# Mutational analysis of an antibody Fv designed against a carrier domain

The target is the carrier domain of the L-2-aminoadipate reductase large subunit from *Candida glabrata*.

Target sequence: SEFNQQEREIRDLWLECLPTKPTSISPEDSFFDLGGHSILATKMIFTVKKQLNVELPLGTIFKYPTIKAFAAEVSRLK

Starting Fv, numbered sequentially along each chain: VH: QVQLQQPGTELVNPGASLKMSCKTSGYSPTPYFIHWVKQTPGQGLEWIGAIIFDYGYASYSQKFKGKATLTTDTSSSTAYMQLSSLTSEDSAVYYCAREEESYLAYWGQGTSVTVSS VL: QIVLTQSPSSLAVSVGEKVTLSCKSSQSLFDKILNKNLLAWYQQKSGRSPKLLLHWASTRESGVPDRFTGSGSGTDFTLTISSVKAEDLAVYYCQQYYVNPLTFGGGTKLEIK

The predicted pose of the binder on its target:
């Protein structure tokens, strides 16, 4: 699948937060399958607030763990 | 207030499996990780893994992959760890702990496991 | 994985003395995004579970006395007890949560003379 604009923004922020870059990434990839865990989730939420000015509770990533689902929720809150 | 309750003592035979519980109390409005930690006199405190309560995503230390399996049961508010193929090296105290902002803020009292020789 | 080395392994002090416990990390624990050092300190009394004292290297948990202070950054961290009390008899562990697997130091056993 191709990334839309919001999904590309989220992808780039997730890659900034991950300790190692995955070899490939798609909109259907889960944060947790890409190596995410609680401290990385915290970093990602902070980065979203800082760079996209969207306030998200930590629970958001657990409920919407894919790039596609997370990006849709960010778009809804803008 | 957050409380974690674990059985106090388990005596088990070598080669068996053991599934131990960590019952959480109180409502939580957000998902959280439950961590499991092994303590032995010779190796100190060792992180086994963590699981997201309610969603079931689990992460394991490489040392414990294949030894430990983490699950949850949301209807009973209980996290579980199963240890397989028990040996004397598995004799230890096992803690469950709940994180707050990624550090282990709340700890159970620990389950002391003795694998008889 | 990140190795945490604590020193001394044990010490004995008199009530009222100042103690300084060291924790050294094989890698920096400073996170640029959070602007925090991802290190915790725990107190464990005999027969009890660990009790969180400090997180983010220097932030005291609610109810932890002022005599416990944390300092340091990057790879070198210190737990200071400014005036030891008899109830401080315990083993003290540092723990990093910078990267999985989470790892603990070997502990410092504090005894009261």
């Amino acid at each position: 699948s191709e990334f839309n604009q919001q999904e590309r923004e989220i992808r780039d922020l997730w890659l900034e937060c991950l300790p190692t870059k995955p070899t490939s990434i798609s909109p259907e990839d889960s944060f947790f399958d890409l190596g995410g865990h609680s401290i990385l989730a915290t970093k990602m939420i902070f980065t979203v607030k800082k760079q996209l000015n969207v306030e998200l509770p930590l629970g958001t990533i657990f409920k919407y763990p894919t790039i596609k689902a997370f990006a849709a929720e960010v778009s809804r809150l803008k | 207030q957050v409380q974690l309750q674990q059985p106090g003592t388990e005596l088990v035979n070598p080669g068996a499996s053991l599934k131990m519980s960590c019952k959480t109390s109180g409502y939580s409005p957000t998902p959280y990780f439950i961590h499991w930690v092994k303590q032995t006199p010779g190796q100190g405190l060792e992180w086994i893994g963590a699981i997201i309560f309610d969603y079931g995503y689990a992460s394991y230390s490489q040392k414990f992959k294949g030894k430990a399996t983490l699950t949850t049961d949301t209807s009973s508010s209980t996290a579980y760890m199963q240890l397989s193929s028990l040996t004397s090296e598995d004799s230890a105290v096992y803690y469950c702990a709940r994180e707050e902002e990624s550090y282990l803020a709340y700890w159970g009292q620990g389950t002391s496991v003795t694998v008889s020789s | 994985q990140i190795v945490l080395t604590q020193s001394p392994s044990s010490l004995a002090v008199s009530v009222g003395e100042k103690v300084t416990l060291s924790c050294k990390s094989s890698q920096s624990l400073f996170d640029k995004i959070l602007n925090k050092n991802l290190l915790a300190w725990y107190q464990q009394k005999s027969g009890r579970s660990p009790k969180l004292l400090l997180h983010w290297a220097s932030t005291r948990e609610s109810g932890v006395p002022d005599r416990f202070t944390g300092s340091g950054s990057g790879t070198d961290f210190t737990l200071t007890i400014s005036s030891v009390k008899a109830e401080d008899l315990a083993v003290y562990y540092c723990q990093q949560y910078y990267v999985n697997p989470l790892t603990f130091g070997g502990g410092t056993k504090l005894e009261i003379k």

All structures and changes in binding described here are computed predictions, not measurements.

## 1. Heavy S102P and light N35D

The binder bearing heavy S102P and light N35D is predicted to outperform the starting design. In CDR-H3, heavy S102 rests against target I39, whereas proline also reaches target S38. Elsewhere, heavy E101 gains hydrogen bonds to target T42, and heavy T30 meets target K63. Light position 35, in CDR-L1, makes no lasting contact before or after. The contacts point toward the proline, but the mutations are not separated. Both enter the baseline, the best design so far, on which subsequent variants are built.

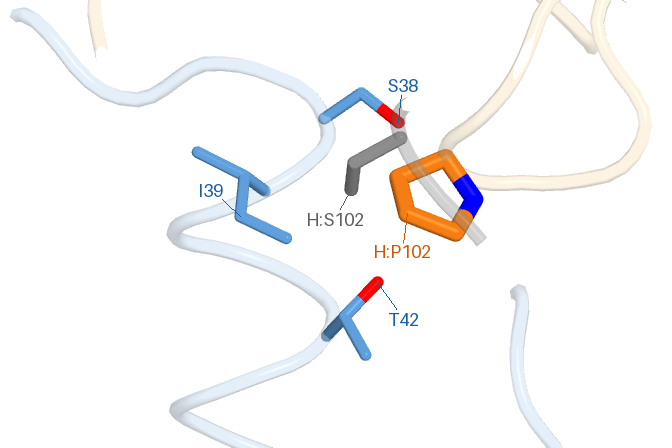
Heavy S102P, with the old side chain in gray, the new one in orange and target S38, I39 and T42 in blue. In every panel, a dashed line is a polar contact in that particular model; the discussion ignores those that don't recur across predictions.

## 2. Heavy E99L and light L34M

With heavy E99L and light L34M, predicted binding gets much worse. In the baseline, heavy E99 of CDR-H3 hydrogen-bonds to target S38, and light L34 of CDR-L1 lies against target I39, T42, K43 and F46. The variant cannot be placed reliably on the target. Leucine cannot form the glutamate's hydrogen bond, and flexible methionine may fit the helix less well, so either mutation could be responsible.

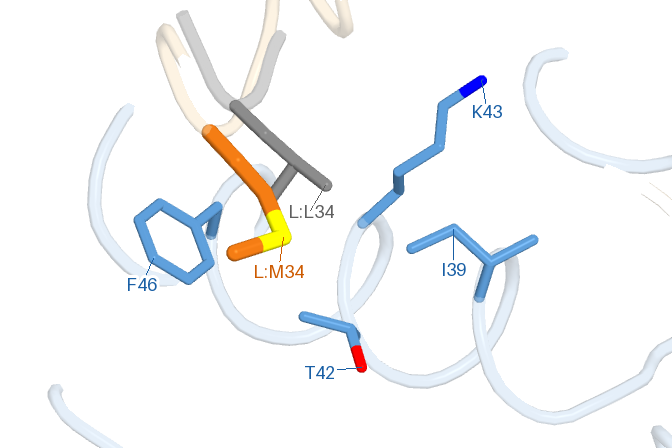
Light L34M beside target I39, T42, K43 and F46, superimposed on the baseline pose.

## 3. Heavy E99P and light Y97P

Combining heavy E99P with light Y97P is likely to be highly detrimental to binding, relative to the baseline. The side chain that bonds to target S38 is again removed, along with a CDR-L3 tyrosine that grazes target I39. No dependable binding geometry emerges. Proline restricts the backbone and could distort either loop.

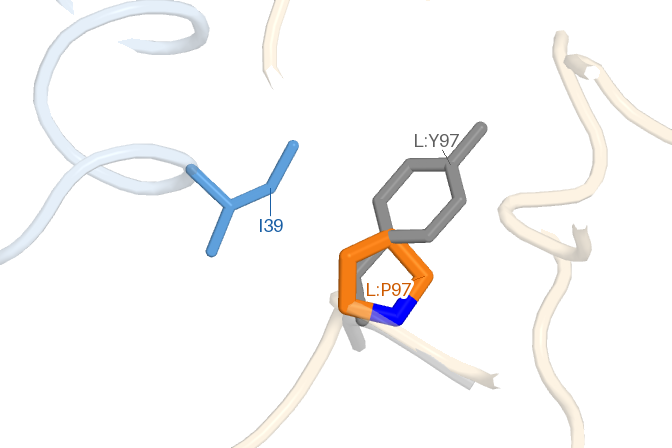
Light Y97P near target I39, superimposed on the baseline pose.

## 4. Heavy P102T

The heavy P102T variant is predicted to bind less tightly than the baseline. Proline sits against target S38 and I39, while the threonine's contacts are uncertain. One possibility is that the proline ring holds CDR-H3 in a useful shape that threonine supports less well.

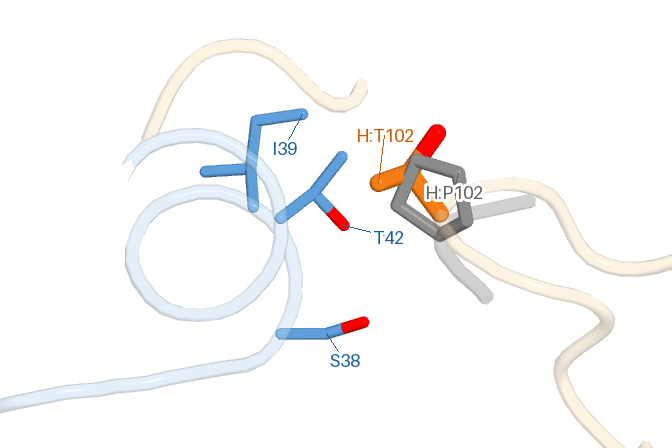
Heavy P102T beside target S38, I39 and T42, overlaid on the baseline pose.

## 5. Heavy P102N

For heavy P102N, the prediction is essentially unchanged binding. Asparagine stays against target I39 and hydrogen-bonds to target T42 and to the backbone and side chain of target S38. Meanwhile, heavy E101 loses its bonds to target T42, and heavy T30 leaves target K63. These gains and losses plausibly cancel, and the baseline keeps proline.

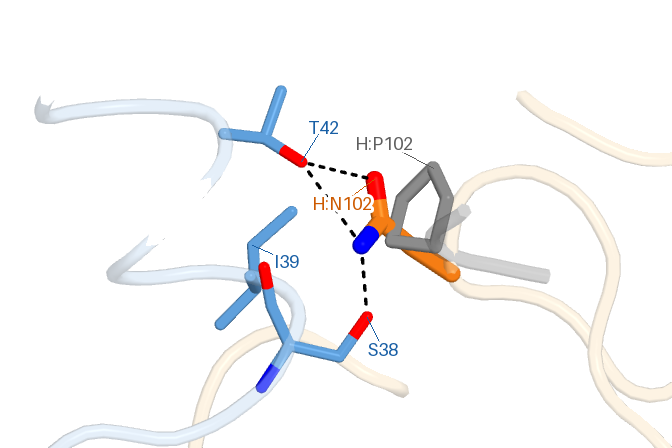
Heavy P102N with target S38, I39 and T42.

## 6. Light L34M and light L38W

The binder bearing light L34M and L38W is predicted to underperform the baseline by a wide margin. Both CDR-L1 leucines contact target I39, with light L34 extending along the helix to target F46. The new arrangement is unresolved. Tryptophan may be too bulky here, although the methionine could also contribute.

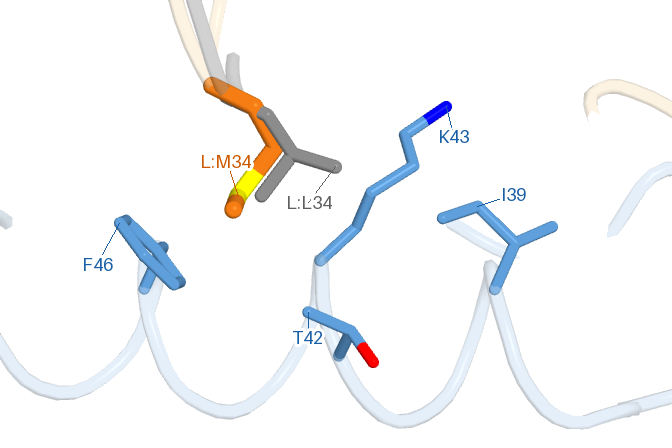
Light L34M with target I39, T42, K43 and F46, overlaid on the baseline pose.

## 7. Light I33Y

With light I33Y, modelled binding gets much worse. This CDR-L1 isoleucine leans on target K43, which also forms a salt bridge with light D31. A larger aromatic ring might disturb that arrangement, but the variant's placement is too uncertain to show this.

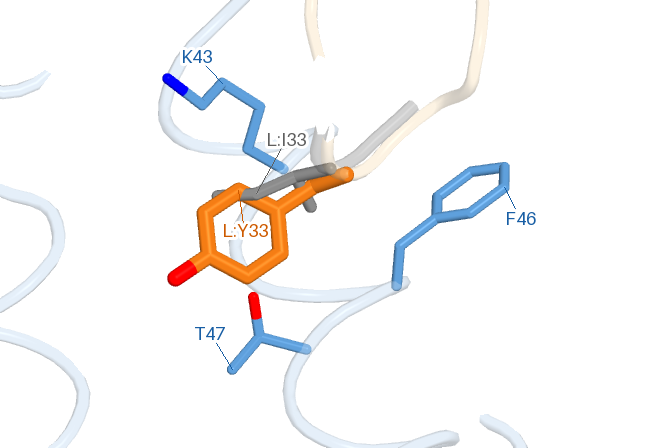
Light I33Y near target K43, F46 and T47, superimposed on the baseline pose.

## 8. Light L38F

Light L38F is likely to be strongly detrimental to binding, relative to the baseline. Leucine contacts target I39, and with phenylalanine no reliable complex is obtained. An aromatic residue here is therefore damaging even without light L34M, perhaps because space is limited.

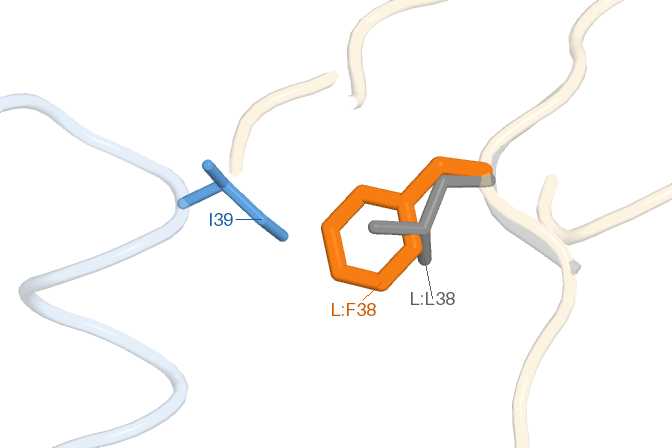
Light L38F beside target I39, overlaid on the baseline pose.

## 9. Light L38K

The light L38K variant is expected to bind far less tightly than the baseline. Its contacts cannot be assigned with confidence. Lysine would put a long, charged side chain where leucine meets the nonpolar target I39, probably at a cost in both space and lost hydration.

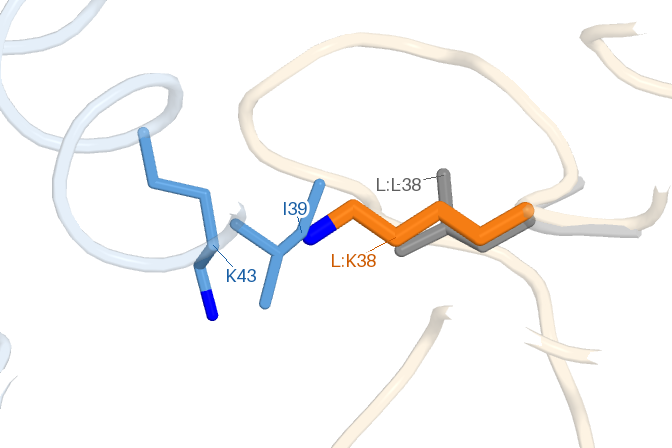
Light L38K near target I39 and K43, superimposed on the baseline pose.

## 10. Light W56I

For light W56I, the prediction is reduced binding. This CDR-L2 tryptophan lies against target I39, and the variant has no well-defined position on the target. Isoleucine is also hydrophobic, so the breadth or shape of the indole ring may be what matters.

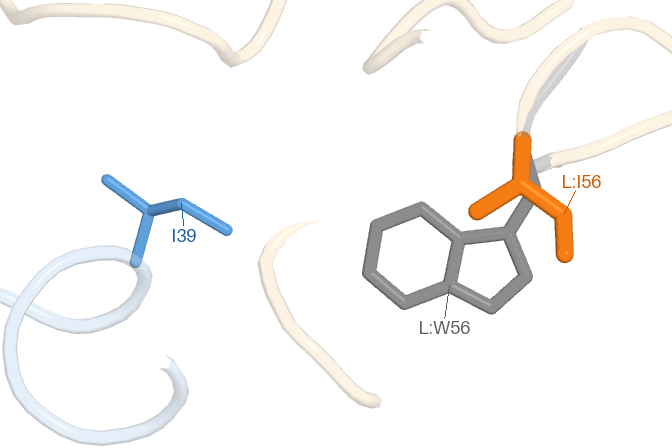
Light W56I beside target I39, overlaid on the baseline pose.

## 11. Heavy E101I

The binder bearing heavy E101I is predicted to outperform the baseline by a wide margin. The CDR-H3 glutamate lies against target T42, hydrogen-bonding to its side chain and to the backbone of target T42 and G59. Isoleucine exchanges all of this for contact with target F62, and heavy F33 loses touch with target S38.

Burying a carboxylate strips away its water, a cost that hydrogen bonds do not always repay. A nonpolar side chain beside the phenyl ring probably suits this site better. Heavy E101I joins the baseline.

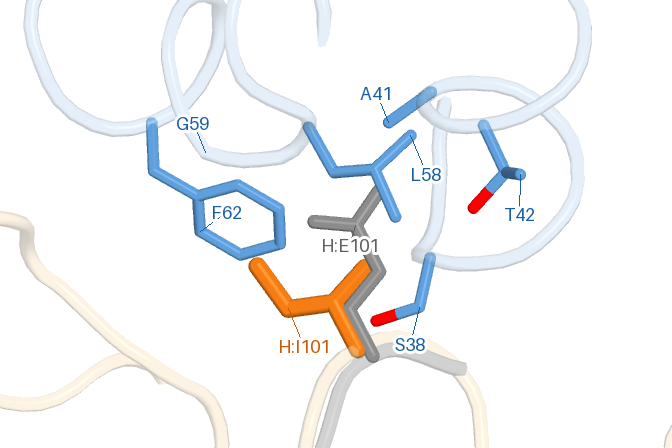
Heavy E101I among target S38, A41, T42, L58, G59 and F62.

## 12. Heavy I52Y and light Y97W

With heavy I52Y and light Y97W, computed binding gets much worse. Heavy I52, in CDR-H2, touches target F32 and F62, but tyrosine retains only the latter. Light W97 engages target I39 more fully than light Y97 does. The Fv also shifts, separating heavy T30 from target G59, heavy P31 from target K63, and heavy P102 from target S38. Added bulk at either position may push the surfaces out of register.

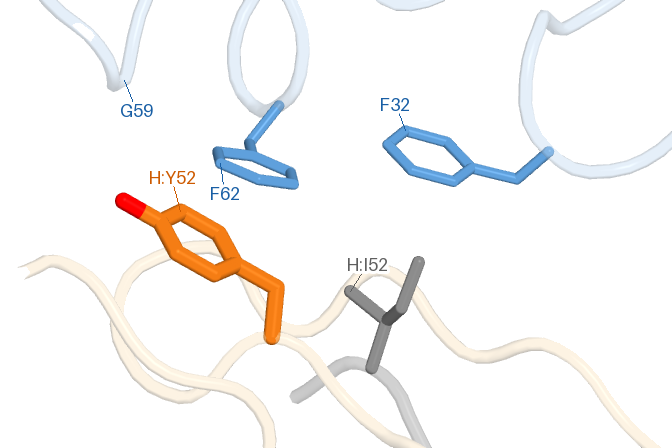
Heavy I52Y with target F32, G59 and F62.

## 13. Heavy P31A

Heavy P31A is likely to be detrimental to binding, relative to the baseline. The CDR-H1 proline spans target F62 and K63, whereas alanine reaches only target F62. The lost contact, perhaps together with a more flexible loop, could account for the decline.

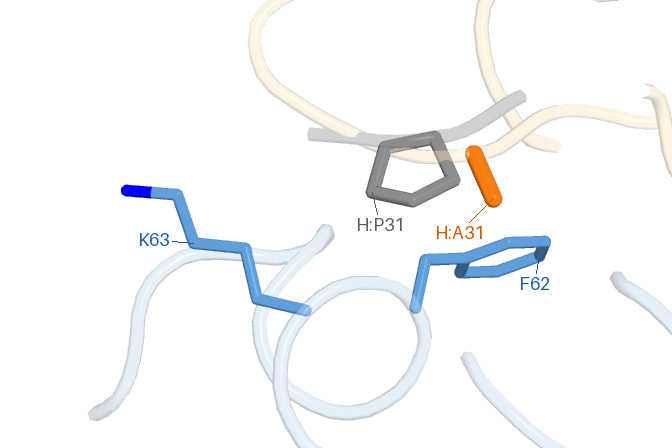
Heavy P31A beside target F62 and K63.

## 14. Light Y97I

The light Y97I variant is predicted to bind less tightly than the baseline. Tyrosine and isoleucine both merely brush target I39, so the contacts do not explain the difference.

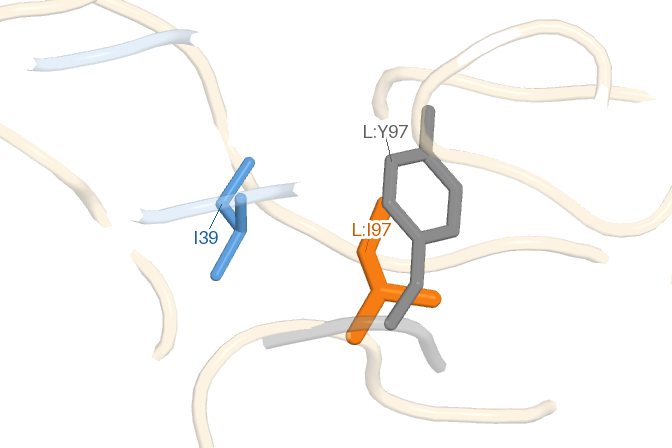
Light Y97I near target I39.

## 15. Light L38G

For light L38G, the prediction is enhanced binding. Leucine presses against target I39, while glycine scarcely reaches it, so direct contact does not explain the gain. Given the losses with phenylalanine and lysine, a reasonable inference is that this position is crowded and that removing the side chain lets its neighbours settle. Light L38G joins the baseline.

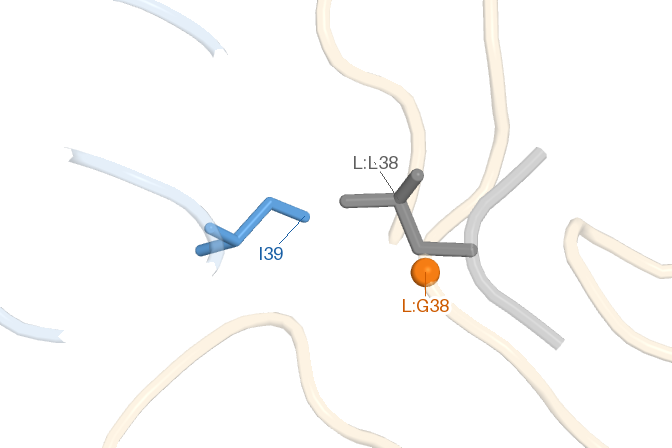
Light L38G beside target I39.

## 16. Heavy I101T

The binder bearing heavy I101T is predicted to underperform the baseline. Threonine keeps the contact with target F62 and adds target S38 and L58, while light Y97 loses its packing against target I39. As with glutamate, a polar group here seems less suitable than a wholly nonpolar side chain, despite touching more of the target. Isoleucine is retained.

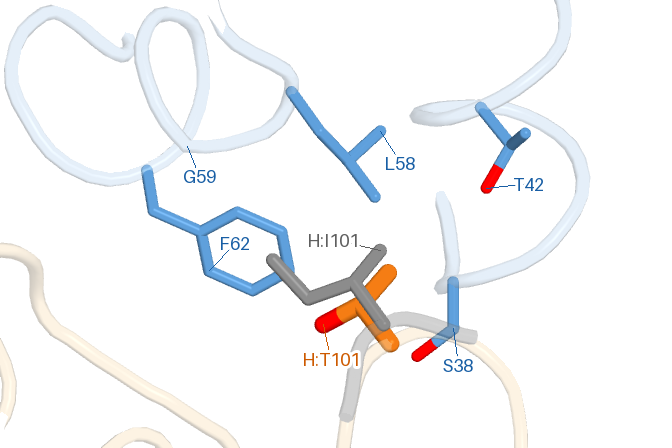
Heavy I101T among target S38, T42, L58, G59 and F62.

## The resulting design and the target's preferences

The best design overall is variant 15, which carries heavy E101I and S102P with light N35D and L38G. It is predicted to bind far better than the starting Fv, and its interface is modelled with confidence.

Final sequence: VH: QVQLQQPGTELVNPGASLKMSCKTSGYSPTPYFIHWVKQTPGQGLEWIGAIIFDYGYASYSQKFKGKATLTTDTSSSTAYMQLSSLTSEDSAVYYCAREEIPYLAYWGQGTSVTVSS VL: QIVLTQSPSSLAVSVGEKVTLSCKSSQSLFDKILDKNGLAWYQQKSGRSPKLLLHWASTRESGVPDRFTGSGSGTDFTLTISSVKAEDLAVYYCQQYYVNPLTFGGGTKLEIK

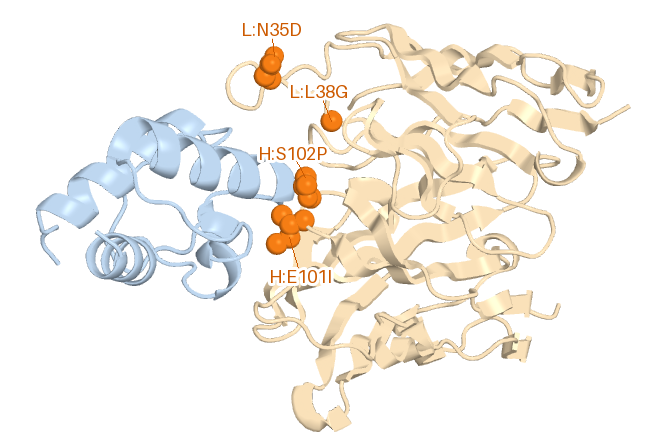
The whole final complex, with the target in pale blue, the binder in pale orange and side chains that differ from the start as orange spheres.

On the heavy chain, the predictions favor a nonpolar surface around target F62, supplied by P31, F33, I52 and I101. The clearest preference is at heavy 101, for isoleucine over glutamate or threonine. Heavy 31 favors proline over alanine, and heavy 102, facing target S38 and I39, favors proline or a hydrogen-bonding asparagine over threonine. Heavy I52 and the hydrogen bond from heavy E99 to target S38 appear worth preserving, although both residues are altered only in double mutants.

On the light chain, the predictions favor keeping the aromatic W56 and Y97 beside target I39, with glycine at light 38. Along the same helix, they favor the branched aliphatic light I33 and, less certainly, light L34 against target K43. The adjacent salt bridge from light D31 persists but is untested, and the contribution of light N35D is unknown.

The changes to avoid are aromatic or lysine side chains at light 38, tyrosine at light 33 and the polar residues tried at heavy 101. Across these predictions, nonpolar packing without crowding appears to be a better guide than additional contacts or hydrogen bonds.